Side-chain replacements in a nanobody against PncC

The starting design is a 117-residue nanobody modelled against the nicotinamide-nucleotide amidohydrolase PncC from Alphaproteobacteria, where it sits across a patch of helices and adjoining loops.

Target sequence: MFDTQLMGKAEEILSIGRERHLRIAAAESCTGGLIAALLTEIPGSSSVIGRSFVTYSNRAKREVLGVDVDILKEHGAVSEAVVRAMARNTFDMTTAHLTVAVSGIAGPGGGSDDKPVGTVHMATAMKDDVIHQCCQFGDIGRSAVRIATVHAATDMLLDRLKN

Starting nanobody: DVQLVESGGGVVQPGGSLRLSCVASGYPFGISAAGWYRQAPGKEREKVAHISILGLTIYADSAKGRFTISRDESKNTVYLQMNSLRPEDTAAYYCRALFLGSDDSYWGQGTLVTVSS

The two are predicted to dock like this:
Amino acid sequence: MFDTQLMGKAEEILSIGRERHLRIAAAESCTGGLIAALLTEIPGSSSVIGRSFVTYSNRAKREVLGVDVDILKEHGAVSEAVVRAMARNTFDMTTAHLTVAVSGIAGPGGGSDDKPVGTVHMATAMKDDVIHQCCQFGDIGRSAVRIATVHAATDMLLDRLKN
Amino acid sequence: DVQLVESGGGVVQPGGSLRLSCVASGYPFGISAAGWYRQAPGKEREKVAHISILGLTIYADSAKGRFTISRDESKNTVYLQMNSLRPEDTAAYYCRALFLGSDDSYWGQGTLVTVSS
């Protein structure tokens, strides 16, 4: 299902989480649950992964994660402001010690001059801070953008756990 | 017409408690998610508490441990229980709600809370 590189990253994430007794949650839009699927593919993942949210629509981001209507209207769902809110609110709503959120344009449609196909914002939240990253994967195909997002999100999670 | 009516504000001494209510009417379906906001004179409106459609809650750091948001779906009402009130909590408090089947949110008119001796 996932390649050896992603599986290795997932195993490392869960190993650190188990050792340090940390819980992790995801809030996913464009990936549709792929981050959670990767992490739960590893045996024993339930000691680290308790819950995750797939908030594929703006309504879901508002209703499930409490993302303010105002920032969705002003910045759009694929934006630093929204993905930071997704990560922060997921952290605040759950018992997770580390959360990751992703929101992007996998294509083939949905892009614009400002936010072309392949634009993905992501963020991680821990107790006192949120770290954001924007990736431009390009118009490389819908599935490829989604998998590239999973790669980048797992790299962000590892960086937070190792530093 | 959709209405959100807040009540329960007033003047209270430091350390006291108040329970705010926000009653929704005029929409054919119930509240899906809601929050309480406050605005002190000269300051921007800030979110104090939020309750999601799943019943999960978020609180501002200034409210954690002292305030509790809840709802009663049968009465189409959202509550904010405020304990251990401080002078810094003095503000106009506003309810904001999302309704099932609506893409927009609605604001109440506000209720004034004053914490002073």

Residues are numbered sequentially along each chain, without an antibody scheme. The nanobody's CDR1 meets target Glu63. CDR2 lies along target Glu63, Val64 and Gly66 and covers Phe53 and Met93, while CDR3 reaches target Arg59, Arg62, Glu63, Asp70 and Lys73. Framework residues Tyr37 and Lys47 hold target Asp68. All structures and outcomes here come from computational prediction, and none from experiment. Each candidate is made from the running best, and every replacement is in the nanobody.

1. Histidine goes in place of Thr57, a CDR2 residue that only grazes target Asp92 and Met93. The candidate is predicted to bind far worse than the start. No reliable pose emerges, and threonine's slight contacts do not explain the loss.

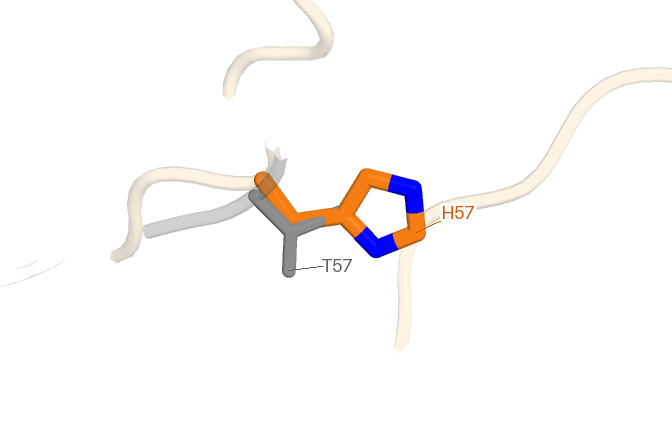
Histidine (orange) in place of Thr57 (gray), with no target residue (otherwise blue) near enough to draw. The close-ups each come from a single predicted structure, whose polar contacts are dashed; some don't hold up in repeat predictions, and the text doesn't count them.

2. Tyrosine takes the place of Ser32 in CDR1, which rests against target Glu63 and hydrogen-bonds to it. This is expected to hurt greatly. The nanobody's placement becomes uncertain, perhaps because the ring is too large for the site.

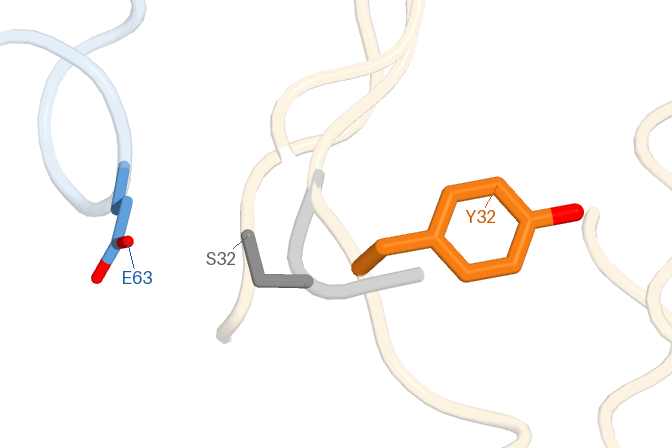
Tyrosine in place of Ser32, beside target Glu63.

3. Histidine is tried in place of the same Ser32, the partner of target Glu63. The result is a predicted loss. Histidine keeps the hydrogen bond but not the close packing, suggesting that small size matters alongside polarity.

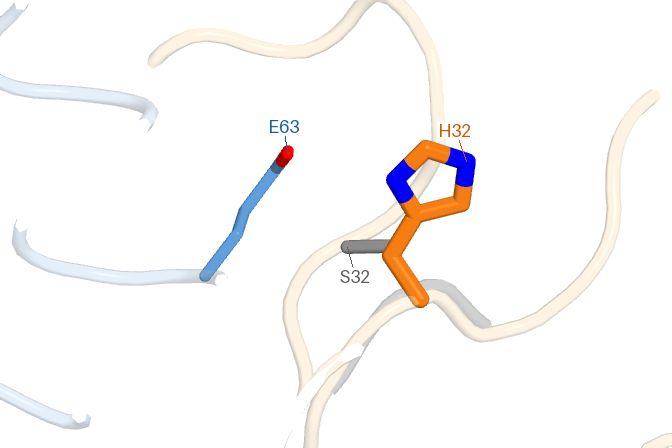
Histidine in place of Ser32, beside target Glu63.

4. Alanine stands in place of Leu56, which lies against target Phe53 and Met93 from CDR2. The candidate is inferior by the score. It has no dependable pose; alanine is probably too short to cover this hydrophobic patch.

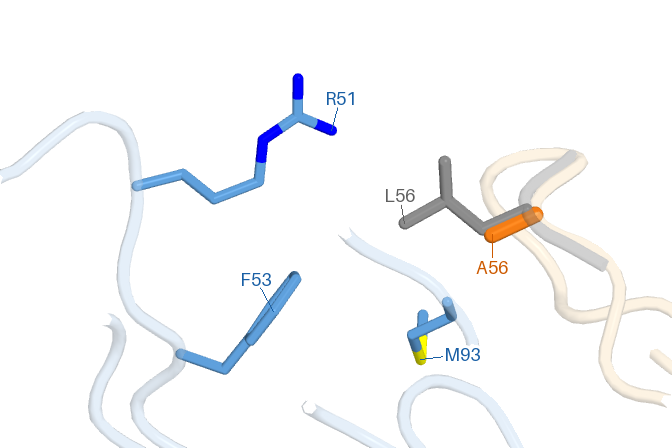
Alanine in place of Leu56, with target Arg51, Phe53 and Met93.

5. Aspartate goes in place of Ser105, a CDR3 residue just brushing target Val69. This is a predicted gain and becomes the running best. Asp105 forms a salt bridge with target Arg62 and settles against Val69, so charge pairing plausibly makes a marginal position useful.

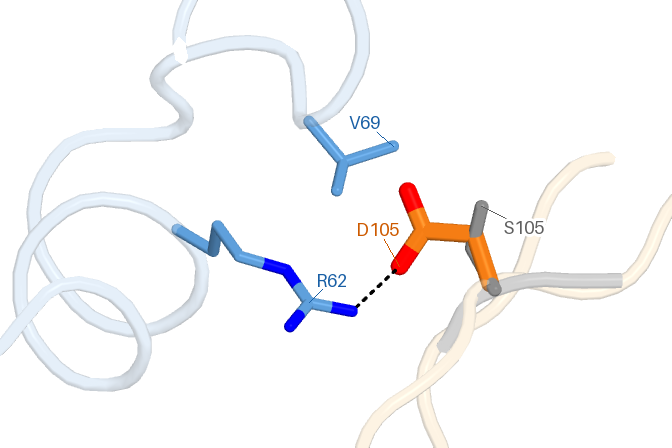
Aspartate in place of Ser105, with target Arg62 and Val69.

6. Arginine in place of Leu98 comes with serine in place of Asp104, both in CDR3. The leucine presses against target Arg62 and Glu63, while the aspartate now only skims Arg62 and Lys73. A large predicted loss follows, with no trustworthy pose. Both replacements make the loop more positive near basic target residues, a likely source of repulsion.

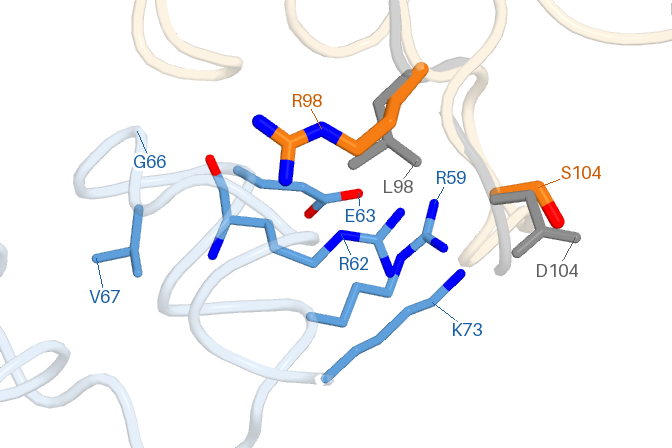
Arginine in place of Leu98 and serine in place of Asp104, overlaid on the earlier pose near target Arg59, Arg62, Glu63 and Lys73.

7. This candidate has isoleucine in place of Ser32, phenylalanine in place of Leu100 and arginine in place of Asp105. The old residues respectively hydrogen-bond to target Glu63, graze Arg59 and pair with Arg62. It is predicted to bind far worse and cannot be placed reliably. Charge reversal beside Arg62 and loss of the serine hydroxyl are both plausible causes, but neither is isolated.

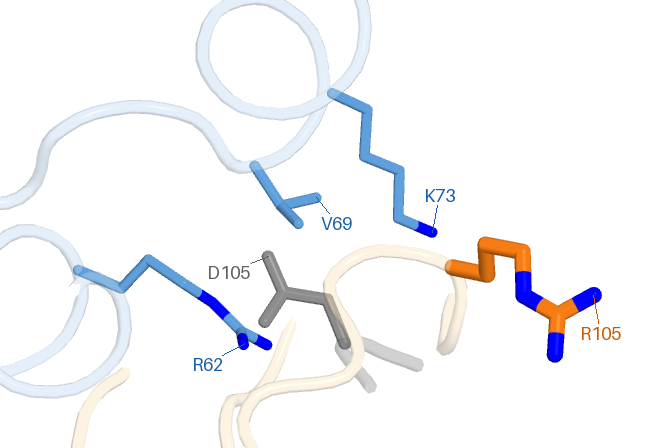
Arginine in place of Asp105, overlaid on the earlier pose near target Arg62, Val69 and Lys73.

8. Asparagine in place of Thr57, which brushes target Asp92 and Met93, accompanies tyrosine in place of Asp105, which contacts Arg62 and Val69. The pair is expected to hurt badly, and the pose is unresolved. Tyrosine cannot form the salt bridge, though position 57 has already proved sensitive alone.

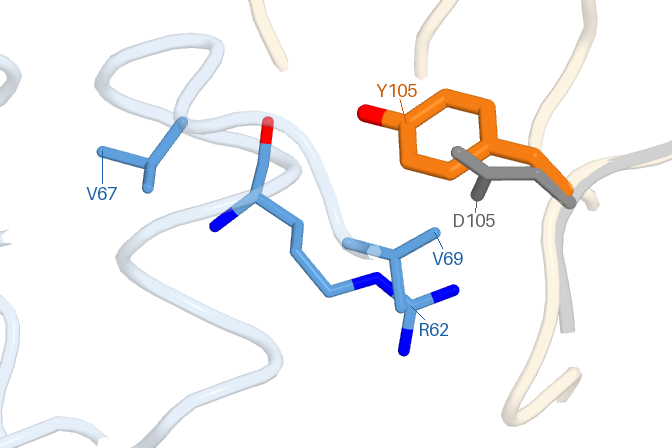
Tyrosine in place of Asp105, overlaid on the earlier pose near target Arg62, Val67 and Val69.

9. Threonine takes the place of Ser102 in CDR3, which makes a backbone hydrogen bond with target Arg59. The candidate is about level by the score, and serine stays. The bond persists, presumably because it does not depend on this side chain.

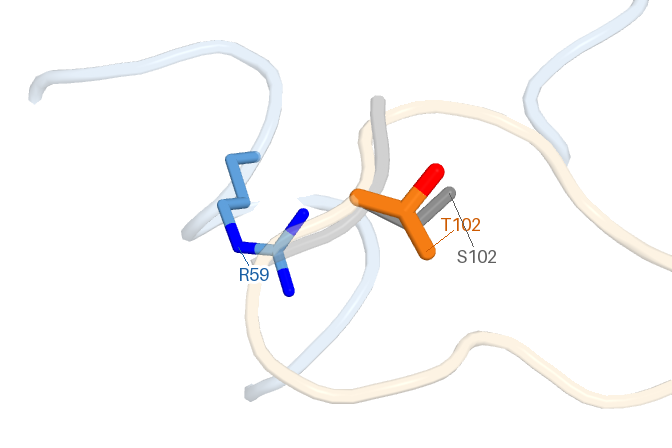
Threonine in place of Ser102, beside target Arg59.

10. Tyrosine goes in place of Ala33, which lightly touches target Glu63, and valine in place of Ile53, which packs against Glu63 and Val64 and bonds to Glu63 backbone to backbone. The candidate is far inferior by the score, and its placement is uncertain. Crowding by tyrosine or reduced packing by valine could be responsible.

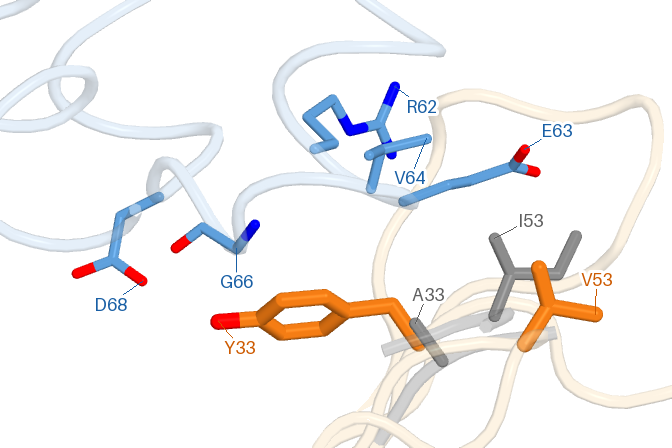
Tyrosine in place of Ala33 and valine in place of Ile53, overlaid on the earlier pose near target Glu63 and Val64.

11. Isoleucine in place of Gly101, which skims target Arg59, joins lysine in place of Asp103, which has a backbone hydrogen bond with Arg62. The candidate is predicted to bind worse. Both contacts survive, while nanobody Ala33 gains packing against target Glu63 and Leu100 a backbone hydrogen bond with Arg59. These contacts do not explain the loss; positive charge near the arginines, or the loss of glycine's flexibility, might.

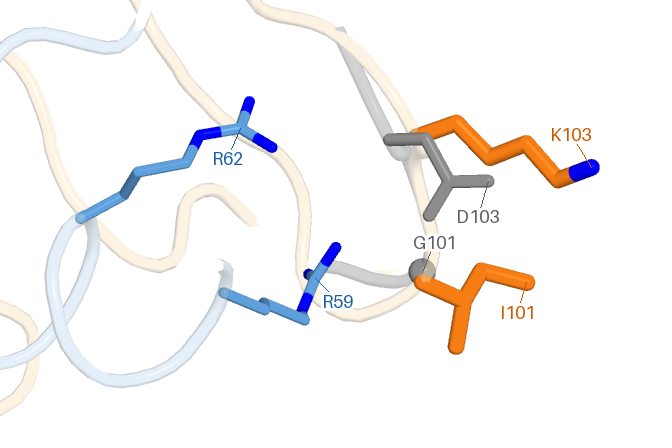
Isoleucine in place of Gly101 and lysine in place of Asp103, with target Arg59 and Arg62.

12. Isoleucine stands in place of Leu56, which covers target Phe53 and Met93, and phenylalanine in place of Leu98, which lies against Arg62 and Glu63. The predicted loss is large, with no reliable pose. Both positions remain hydrophobic, so shape probably matters at one or both.

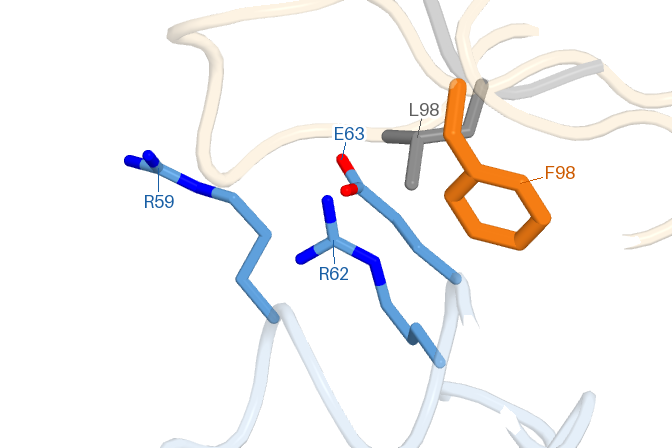
Phenylalanine in place of Leu98, with target Arg59, Arg62 and Glu63.

13. Phenylalanine goes in place of His50, asparagine in place of Ser52 and glutamate in place of Leu100. The old residues respectively rest on target Gly66, rest on Val64 and graze Arg59. The candidate is predicted to bind better, and all three replacements enter the running best. Those contacts remain, and Asn52 adds a hydrogen bond to the backbone of target Val64. Nanobody Ala33 gains packing against target Glu63, while Leu54 loses its packing against Phe53. The new hydrogen bond may account for the gain, but no candidate tests it alone.

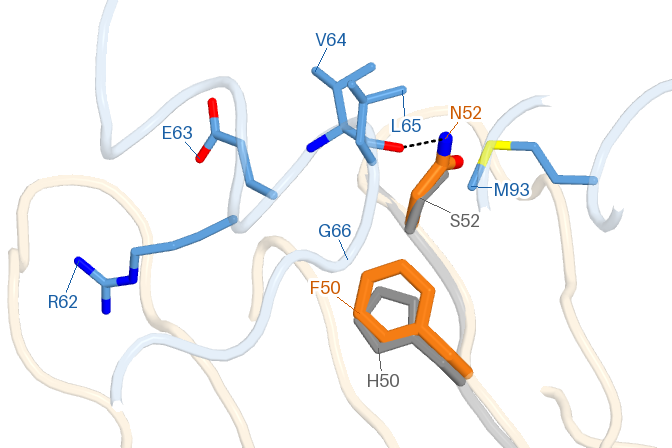
Phenylalanine in place of His50 and asparagine in place of Ser52, with target Val64, Leu65 and Gly66.

14. Arginine alone takes the place of Leu98, which sits against target Arg62 and Glu63. This is expected to hurt severely, and no dependable pose remains. The replacement thus suffices for a loss without the change at Asp104 in candidate 6, probably by spoiling a close fit and bringing like charges together.

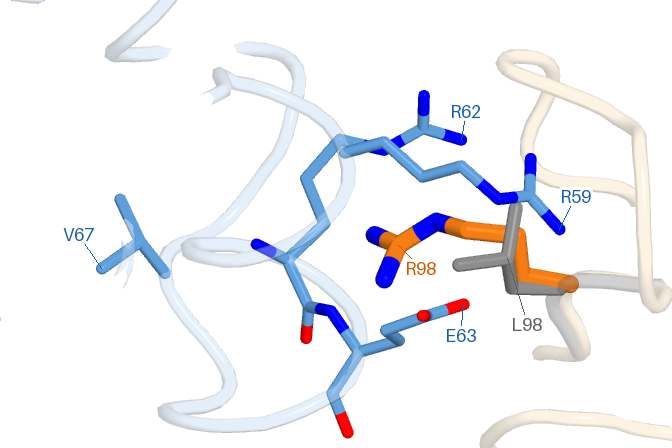
Arginine in place of Leu98, overlaid on the earlier pose near target Arg59, Arg62 and Glu63.

15. Tyrosine in place of Arg96, now salt-bridged to target Asp68 and Asp70, comes with leucine in place of Phe99, which has a backbone hydrogen bond with Arg59. Superior by the score, the candidate becomes the running best. Tyr96 only brushes target Arg62 and Val69, and Leu99 keeps the backbone bond. Elsewhere, nanobody Arg45 pairs with target Asp70, and Ser32 hydrogen-bonds to Arg59. These contacts may offset the lost salt bridges, though neither replacement can be credited separately.

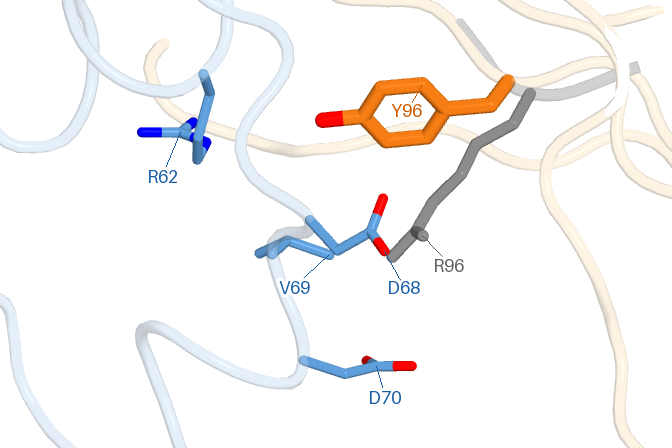
Tyrosine in place of Arg96, with target Arg62, Asp68, Val69 and Asp70.

16. Threonine again goes in place of Ser102, still linked to target Arg59 by a backbone hydrogen bond. Predicted binding is essentially unchanged, and the running best stands. The bond is retained, and the extra methyl group appears to add little.

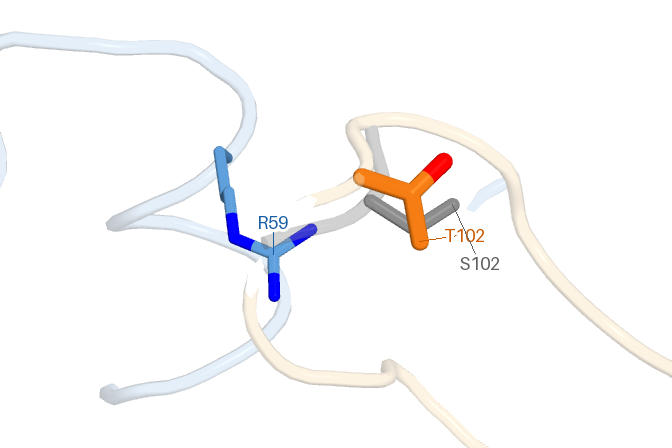
Threonine in place of Ser102, with target Arg59.

The best design overall is candidate 15, which is predicted to bind far better than the start and has a confidently modelled interface. It carries Phe50, Asn52, Tyr96, Leu99, Glu100 and Asp105.

Final nanobody: DVQLVESGGGVVQPGGSLRLSCVASGYPFGISAAGWYRQAPGKEREKVAFINILGLTIYADSAKGRFTISRDESKNTVYLQMNSLRPEDTAAYYCYALLEGSDDDYWGQGTLVTVSS

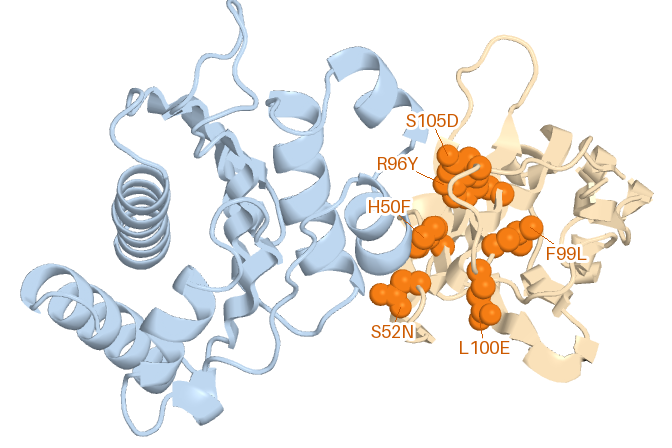
The final complex, with the target pale blue, the nanobody pale orange and side chains that differ from the start as orange spheres.

The predictions favor a binder that fits closely along the target from Arg59 to Asp70 and covers the neighboring hydrophobic patch. In CDR3, they favor leucine at 98 against target Arg59, Arg62 and Glu63, and aspartate at 105 to pair with Arg62. Binder positions 99, 102 and 103 contribute backbone hydrogen bonds, with serine and threonine about equal at 102. In CDR2, aliphatic Leu56 and Ile58 cover the area around target Phe53 and Met93, while Asn52 and Ile53 hydrogen-bond to the target backbone. Position 32 in CDR1 does best with small, polar serine, and framework Tyr37, Arg45 and Lys47 complement target Asp68 and Asp70.

The predictions disfavor bulk at 32, shortening Leu56 to alanine, histidine at 57 and arginine at 98. Combined replacements also suggest, less firmly, avoiding positive charge at 103 and 105, near target Arg62.